The target is a bacterial cupin domain protein: MQRDQLTFRNGFRLSIANQRSQAAVMVIPPGSSEGGPDNDHRASDQWLYVVEGTGAAIVNGHRYPLKPGAIILIERGDRHELKATGRSPLKTVNLYVPPAFEDKDTPRPAGMSSQRP

The starting antibody Fv, numbered sequentially along each chain: VH: QVQLQQSGPRLVRPSQTLSLTCAISGDSISAFLAAWSWIRQSPSRGLEWLGRTLVQSDGENDYAVSVKSRITVNPDTSRNQFTLQLNSVTPEDTALYYCARRKGGSPWGGGFYFHYWGQGTLVTVSS VL: QSALTQPASVSGSPGQSITISCTGTSSAVGRYYYVNWYQQHPDKAPKVLLYENSKRASGVSSRFSGSKSGNTASLTISGLQAEDQADYHCSSKAKGTGAVFGGGTKLTVL

Modelled complex:
């Protein structure tokens, strides 16, 4: 069993994970965006839940508004971008299935297992 | 368009502190998830990553193990610049020093690559 | 020597294709992480060509292509041109650093 108490400060922060899924926090300050037209996770689906704030998800060129309580599934290979459009930070919880990151600076290529020490 | 302009002394004596500045134009040092790095190049070791600062992530810095005890990378948001301080230098620290912007370490991809570089500063460490 | 091994030099004639290899010397490098490629002309800073093994940076010619198999990445330059004469560096991640670079390959266009 694993547990964590999430904090929602600006940035990207990994939380708990096992070999099948990985939790993370992404908080985007007002007026900022993250991602881009060639941004994807080739091997992982991403569940995104909005805790606070307003924004938009651009997924494969389509814009979807985000507000607290919104949940979306960004499927593997989907190109995506998030924008914080409100006056407060866009606070999200993200689940990657399978894990997408070795650490916050190191995405995993497709087909990689969890790296051992 | 983003430009990185370096400045600082080109000669430093052994045991002193090497200090370099990288001024940013065309972008903000506070750009979300942008990492601002120092990389050096020498004939014997090639390109060597030294460390980075990430302003929008609780001020967390990351440094290469080889220099971690001697290095500090500091952002200066009011001047839109960042600095390298490397303490207790020896002649082995003689190198061409670059600042660089890394595409962010975000969950959206982009990997760990450097897409904007300063012009380079050759720093010689000798008596 | 760095954890990423490149040949010291390669050469080719205009119009030919050449390939530069980049091989990780440990299981924690190259095999488990993306490889990036940089071009560096004399007295200039490196410029990114490829990232995530094979994606071309903005403005980079389709003559530059990349691949990775196991712990070996390859940069291929097709239709070789005089301006391709430069140093080429591969880069990846290593434990305890934010990046590691290969030793570099000098490409000479004959």
């Amino acid at each position: 069993m694993q547990r964590d108490q999430l904090t929602f400060r600006n940035g990207f922060r990994l939380s708990i994970a096992n070999q099948r899924s990985q939790a993370a926090v992404m908080v985007i300050p007002p007026g900022s965006s993250e991602g881009g037209p060639d941004n994807d996770h080739r091997a992982s689906d991403q569940w995104l839940y909005v805790v606070e704030g307003t924004g938009a998800a651009i997924v494969n060129g389509h814009r979807y508004p985000l507000k607290p309580g919104a949940i979306i599934l960004i499927e593997r290979g989907d190109r995506h971008e998030l924008k914080a459009t409100g006056r407060s930070p866009l606070k999200t919880v993200n689940l990657y299935v399978p894990p997408a990151f070795e650490d916050k600076d190191t995405p995993r290529p497709a087909g990689m297992s969890s790296q051992r020490p | 368009q983003v430009q990185l302009q370096q400045s600082g002394p080109r000669l430093v004596r052994p045991s002193q502190t090497l200090s370099l500045t990288c001024a940013i134009s065309g972008d903000s040092i506070s750009a979300f998830l942008a990492a601002w790095s120092w990389i050096r190049q020498s004939p014997s070791r090639g390109l060597e990553w030294l460390g980075r600062t990430l302003v929008q992530s609780d001020g967390e810095n990351d440094y290469a193990v080889s220099v971690k005890s001697r290095i500090t990378v500091n952002p200066d948001t009011s001047r839109n610049q960042f600095t390298l301080q490397l303490n207790s230098v020896t002649p082995e620290d003689t190198a061409l020093y670059y600042c660089a912007r890394r595409k962010g370490g975000s969950p959206w991809g982009g990997g760990f690559y450097f897409h904007y570089w300063g012009q380079g500063t050759l720093v010689t460490v000798s008596s | 020597q760095s954890a990423l091994t490149q040949p010291a030099s390669v050469s080719g004639s205009p119009g030919q294709s050449i390939t530069i290899s980049c091989t990780g010397t440990s299981s924690a490098v190259g095999r488990y992480y993306y490889v990036n490629w940089y071009q560096q002309h004399p007295d200039k800073a490196p410029k990114v060509l490829l990232y995530e093994n094979s994606k071309r940076a903005s403005g980079v010619s389709s003559r530059f292509s990349g691949s990775k198999s196991g712990n070996t990445a390859s940069l291929t330059i097709s239709g070789l041109q005089a301006e391709d004469q430069a140093d080429y560096h591969c880069s990846s991640k290593a434990k305890g650093t934010g990046a590691v670079f290969g030793g570099g390959t000098k490409l000479t266009v004959l």

All structures and binding effects described here are computed predictions, and none has been measured in a laboratory.

With VH Ser57 to Lys and VH Ser106 to Arg, would the complex be more or less stable? Ser57 grazes target Asn10 and Lys104, while Ser106 rests against target Glu34 and hydrogen-bonds to it.

Far less stable, by prediction, so the starting design remains the template, the best design so far. No reliable pose emerges. Either long side chain may crowd a site that suits serine, but their effects cannot be separated.

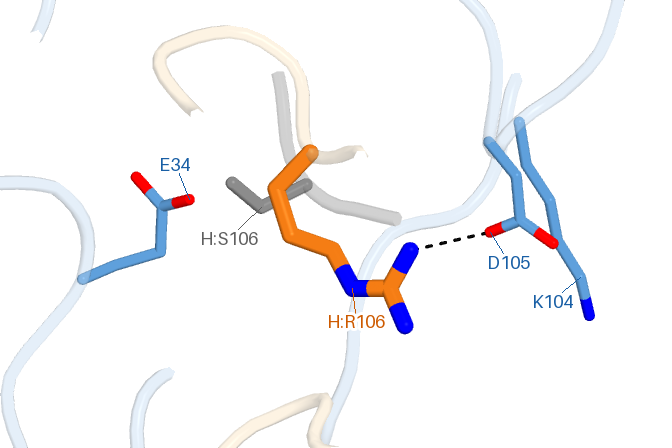
VH Ser106 to Arg, with the old side chain gray, the new one orange, and target Glu34, Lys104 and Asp105 blue. Here and below, any dashes link polar atoms that lie close in one sampled model; the text follows the consensus of the predictions, so the two can differ.

Is VH Phe32 to Tyr worth making? This CDR-H1 ring lies against target Gly11, Met26, Val27, Ile28, Pro29 and Glu34.

Probably not, as binding is predicted to fall sharply. The variant cannot be placed with confidence. Tyrosine adds only a hydroxyl, which suggests that this largely nonpolar patch lacks room or a partner for it.

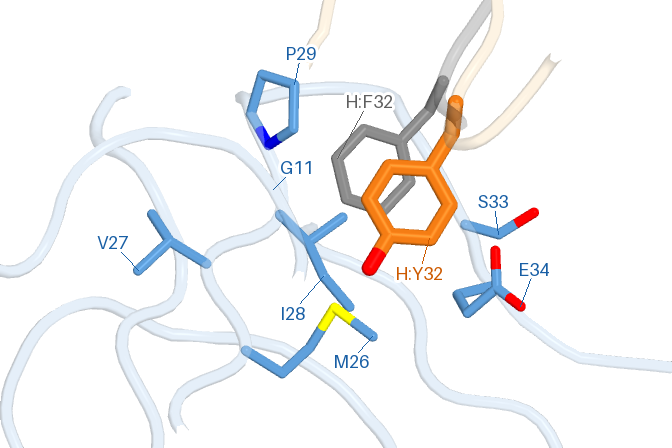
VH Phe32 to Tyr, laid onto the template's pose, with target Gly11, Met26, Ile28 and Pro29.

Should VH Arg52 to Pro be avoided? This CDR-H2 arginine forms a salt bridge with target Asp105, though it sits near the like charge of target Lys104.

Yes, predicted binding drops steeply, and the pose is uncertain. Proline cannot make the salt bridge and may also distort the backbone.

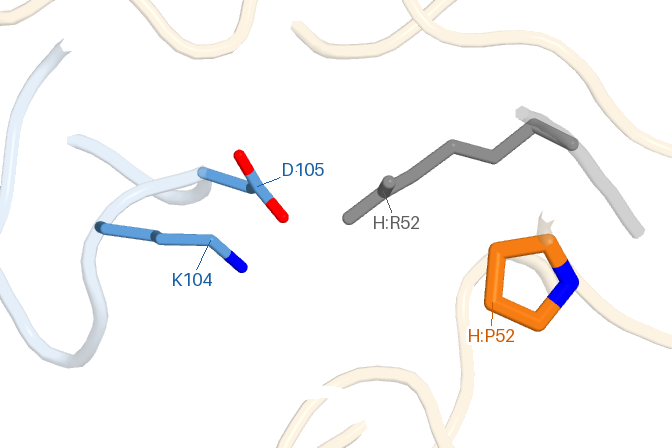
VH Arg52 to Pro, with target Lys104 and Asp105.

What do VH Gly105 to Asp and VL Tyr32 to Ile do to the strength of the complex? The glycine brushes target Phe12 and Lys104, and the tyrosine leans on target Met112.

They are predicted to weaken it. No dependable pose shows why. Aspartate might restrict CDR-H3 or be repelled by this acidic site, but either change could be responsible.

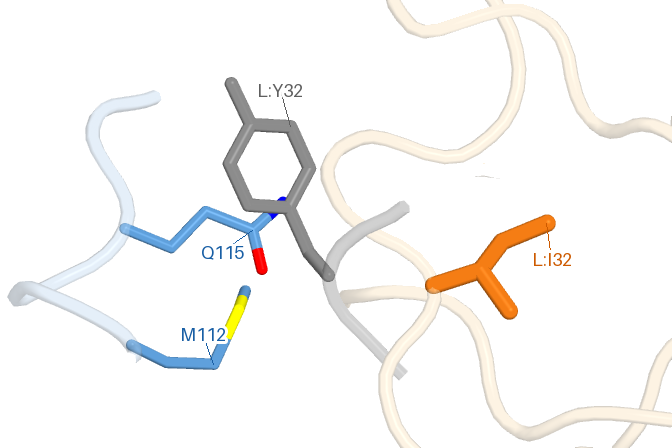
VL Tyr32 to Ile, laid onto the template's pose, with target Met112 and Gln115.

Is VH Pro107 to Ile enhancing, neutral or detrimental? This CDR-H3 proline sits among target Phe12, Met26, Tyr96 and Phe101, with a backbone hydrogen bond to target His41.

Strongly enhancing for predicted affinity, and the variant becomes the template. Ile107 keeps target Phe12, Met26 and Phe101, and trades the other partners for packing and a backbone hydrogen bond with target Glu34. VH Gly105 gains a backbone bond to target Gly35, and VH Trp108 reaches target His41 and Tyr96, while CDR-H1 loses some packing. Replacing proline frees a backbone NH and probably lets the loop settle while staying hydrophobic.

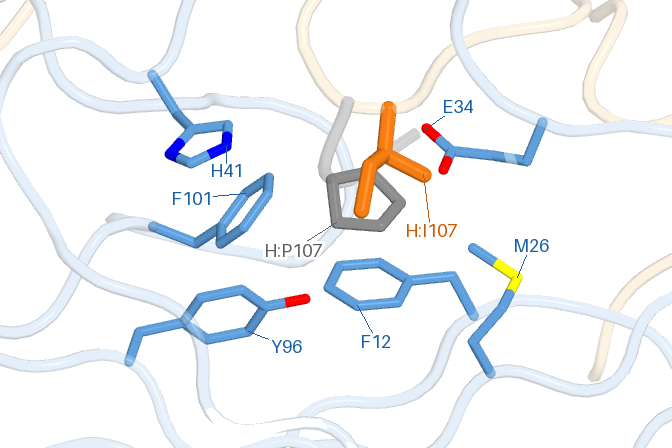
VH Pro107 to Ile, with target Phe12, Met26, Glu34, His41, Tyr96 and Phe101.

Is it fair to say that VH Phe32 to Leu outperforms the new template? The ring now touches target Gly11, Met26, Ile28, Pro29 and Ser32.

No, it is predicted to bind far more weakly, and its pose is unresolved. Hydrophobicity alone seems insufficient. Given the tyrosine result, the patch probably needs phenylalanine's particular size and flat shape.

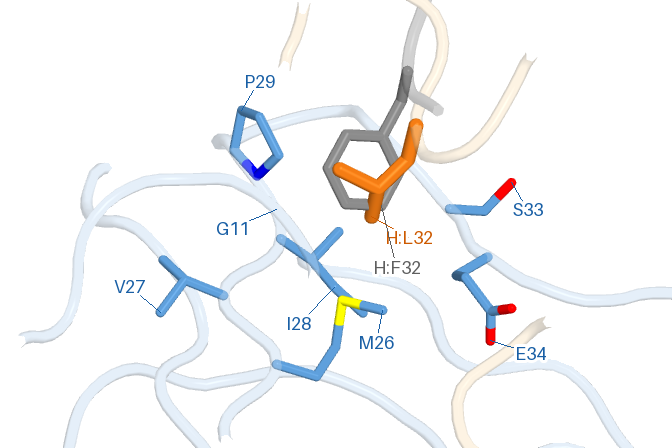
VH Phe32 to Leu, with target Gly11, Met26, Ile28 and Pro29.

Would VH Gly110 to Tyr with VL Lys93 to His make the complex more or less stable? The glycine has no steady target contact. The lysine forms a salt bridge with target Asp103 and lies along target Asp105 and Thr106.

Much less stable in the prediction. Tyr110 only skims target Asn39, Asp40 and Arg42, and His93 scarcely reaches target Asp105 and Thr106. The salt bridge disappears, as does the bond from VH Gly105 to target Gly35. Lost charge pairing and a stiffer CDR-H3 are both plausible causes.

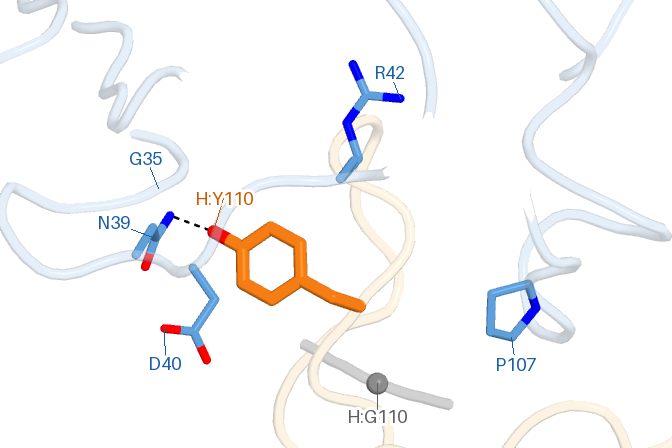
VH Gly110 to Tyr, with target Asn39, Asp40 and Arg42.

Would VH Trp108 to Asp pay off? This CDR-H3 tryptophan nestles among target Asn39, His41, His80, Tyr96, Ala100 and Phe101.

Probably not, since weaker binding is expected. The pose shifts, and Asp108 hydrogen-bonds to the backbone of target Gly35 and, through its own backbone, to target Glu34. Those bonds apparently cannot repay the lost aromatic packing, especially with the new negative charge close to that glutamate.

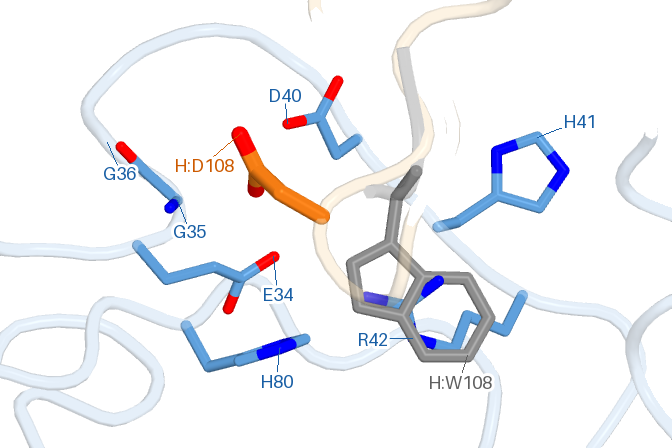
VH Trp108 to Asp, with target Glu34, Gly35, His41 and His80.

Is VH Ile107 to Leu one to avoid? The isoleucine contacts target Phe12, Met26, Glu34 and Phe101.

Yes, computed binding drops. Leu107 retains the hydrophobic partners and the backbone bond to target Glu34, but neither it nor VH Leu33 now packs against that glutamate. Isoleucine's branch near the backbone may fill this space better than leucine or proline can.

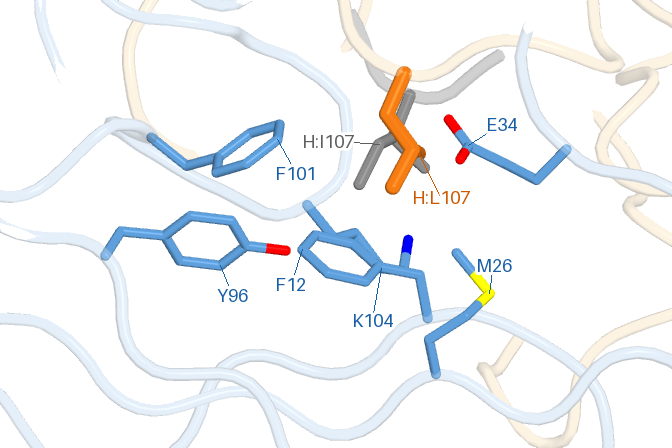
VH Ile107 to Leu, with target Phe12, Met26, Glu34 and Phe101.

How does VL Glu52 to Asn affect the strength of the complex? This CDR-L2 glutamate has no lasting contact with the target.

It weakens the modelled complex. Asn52 makes no steady contact either, yet VH Gly105, Ser106 and Ile107 lose their hydrogen bonds to target Gly35, Asn39 and Glu34, despite some added packing nearby. The effect seems indirect, and local contacts do not explain it.

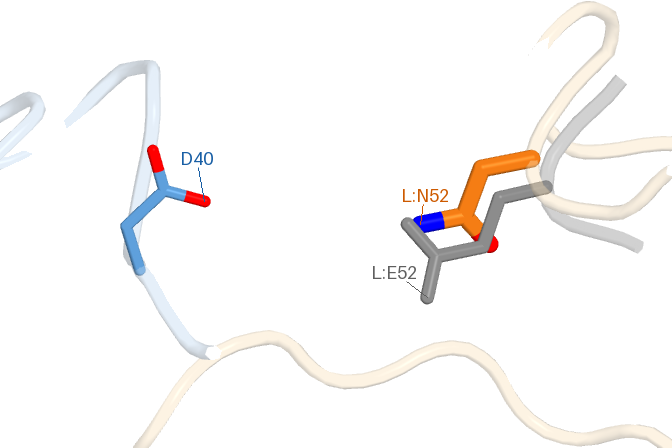
VL Glu52 to Asn, with target Asp40.

Does VH Gly111 to Met count as enhancing, neutral or detrimental? This CDR-H3 glycine does not consistently touch the target.

Neutral for predicted affinity, so the template stays. Methionine also finds no steady partner, and presumably has room but nothing to grip.

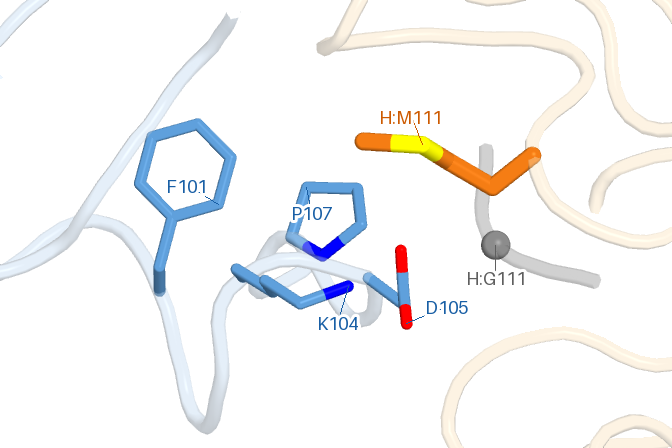
VH Gly111 to Met, with target Phe101, Lys104, Asp105 and Pro107.

Does VH Leu54 to Glu outperform the template? The leucine, in CDR-H2, has no regular partner on the target.

No, its predicted binding falls far short. Glu54 gains a salt bridge with target Lys104 but lies near the negative target Asp105, and VH Gly105 loses its bond to target Gly35. Repulsion and the cost of stripping water from a carboxylate may outweigh the new pairing.

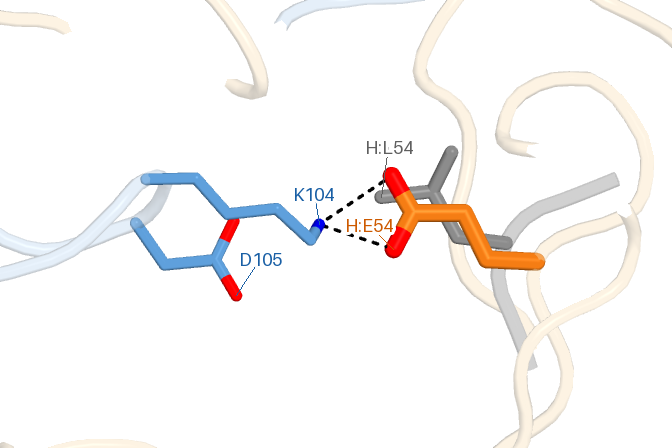
VH Leu54 to Glu, with target Lys104 and Asp105.

If VH Ser106 to Arg and VL Tyr33 to Ser go in, is the complex more or less stable? Ser106 now hydrogen-bonds to target Asn39, and Tyr33 rests on target Glu102 and Thr106.

Far less stable, as computed. The pose moves, leaving Arg106 in faint contact with target Glu34 and Ser33 with target Met112, and VH Ile107 loses its backbone bond. Both variants carrying Arg106 fare poorly, which hints at crowding, though neither tests it alone.

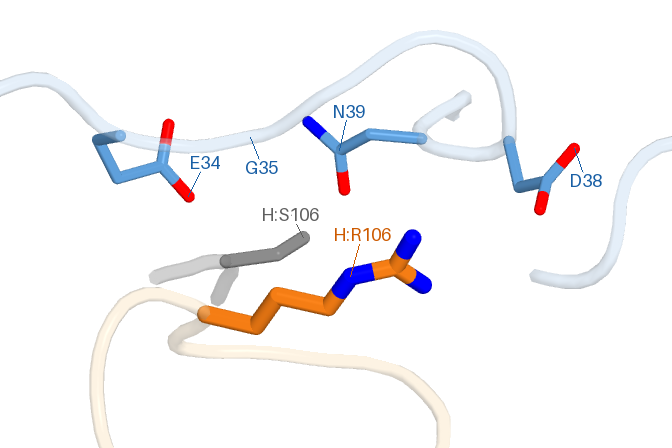
VH Ser106 to Arg, with target Glu34, Gly35, Asp38 and Asn39.

Is VH Phe112 to Arg worthwhile? This CDR-H3 ring presses against target Asp105.

Not for binding, where little difference is expected, and the template is kept. Arg112 still lies against target Asp105 and hydrogen-bonds to the backbone of target Lys104 and Asp105. These bonds may simply replace ones made with water.

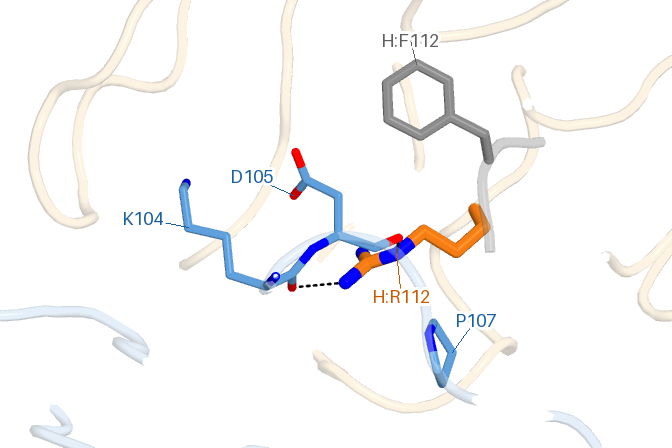
VH Phe112 to Arg, with target Lys104, Asp105 and Pro107.

Should VH Tyr113 to Val with VL Thr97 to Ser be avoided? Neither residue, in CDR-H3 and CDR-L3 respectively, steadily touches the target.

No, the pair improves predicted binding and joins the template. The new residues also lack steady contacts, but VH Gly111 gains a backbone hydrogen bond with target Asp105. VH Arg102 loses its salt bridge to that aspartate, and VH Ser106 its bond to target Asn39. The smaller side chains may let the loops resettle, though neither change can be credited alone.

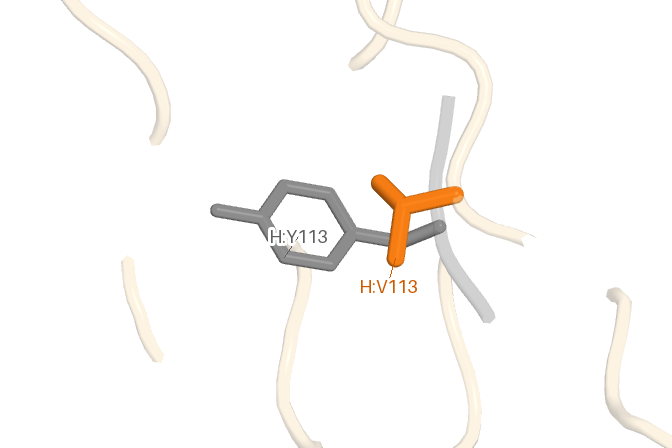
VH Tyr113 to Val, with no target residue near enough to draw.

What does VL Tyr32 to Gln do to the complex? This CDR-L1 ring now lies on target Glu102 and Arg108.

Nothing notable to its predicted strength, so the change is not kept. Gln32 only brushes target Glu102, Pro107 and Pro109, but VL Tyr33 gains packing and a hydrogen bond with that glutamate, which may compensate.

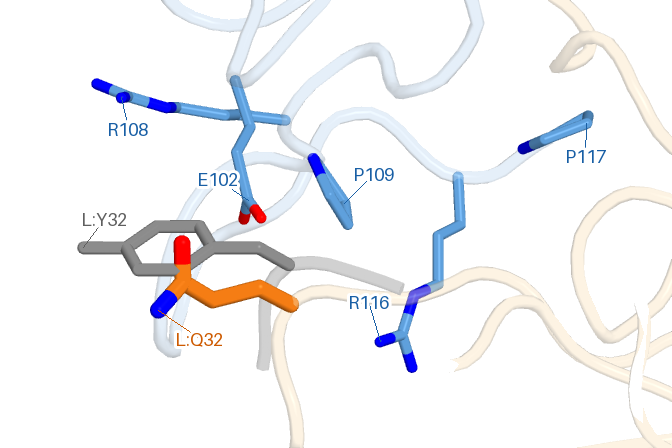
VL Tyr32 to Gln, with target Glu102, Arg108 and Pro109.

Which design is best overall? It carries VH Pro107 to Ile, VH Tyr113 to Val and VL Thr97 to Ser. Its interface is confidently modelled, and it is predicted to bind far better than the start.

Its sequence: VH: QVQLQQSGPRLVRPSQTLSLTCAISGDSISAFLAAWSWIRQSPSRGLEWLGRTLVQSDGENDYAVSVKSRITVNPDTSRNQFTLQLNSVTPEDTALYYCARRKGGSIWGGGFVFHYWGQGTLVTVSS VL: QSALTQPASVSGSPGQSITISCTGTSSAVGRYYYVNWYQQHPDKAPKVLLYENSKRASGVSSRFSGSKSGNTASLTISGLQAEDQADYHCSSKAKGSGAVFGGGTKLTVL

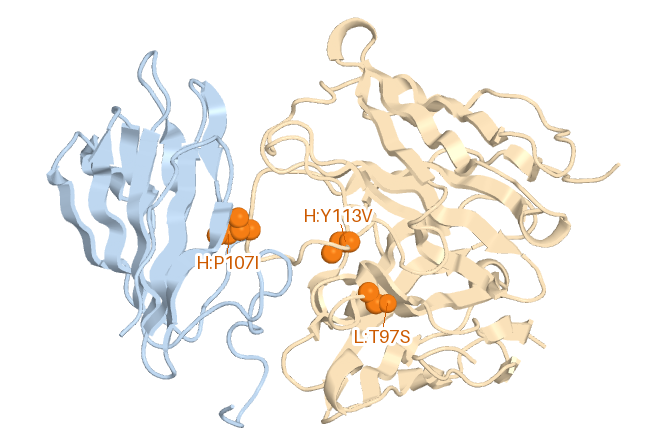
The final complex, with the target pale blue, the binder pale orange and side chains that differ from the start as orange spheres.

What does this target want from a binder? The predictions favor closely fitted hydrophobic side chains: phenylalanine at VH 32 against target Met26, Ile28 and Pro29, isoleucine at VH 107 against target Phe12, Met26, Glu34 and Phe101, and tryptophan at VH 108 among target His80, Tyr96 and Phe101. Around them, they favor keeping VH Arg52 and VL Lys93 paired with target Asp105 and Asp103, and CDR-H3 backbone bonds to target Glu34, Gly35 and Asp105. VH Val113 and VL Ser97 are favored as a pair, while VH Met111, VH Arg112 and VL Gln32 are tolerated.

They disfavor even close substitutes at VH 32 and 107, proline at VH 52, acids at VH 54 and 108, asparagine at VL 52 and, less certainly, arginine at VH 106.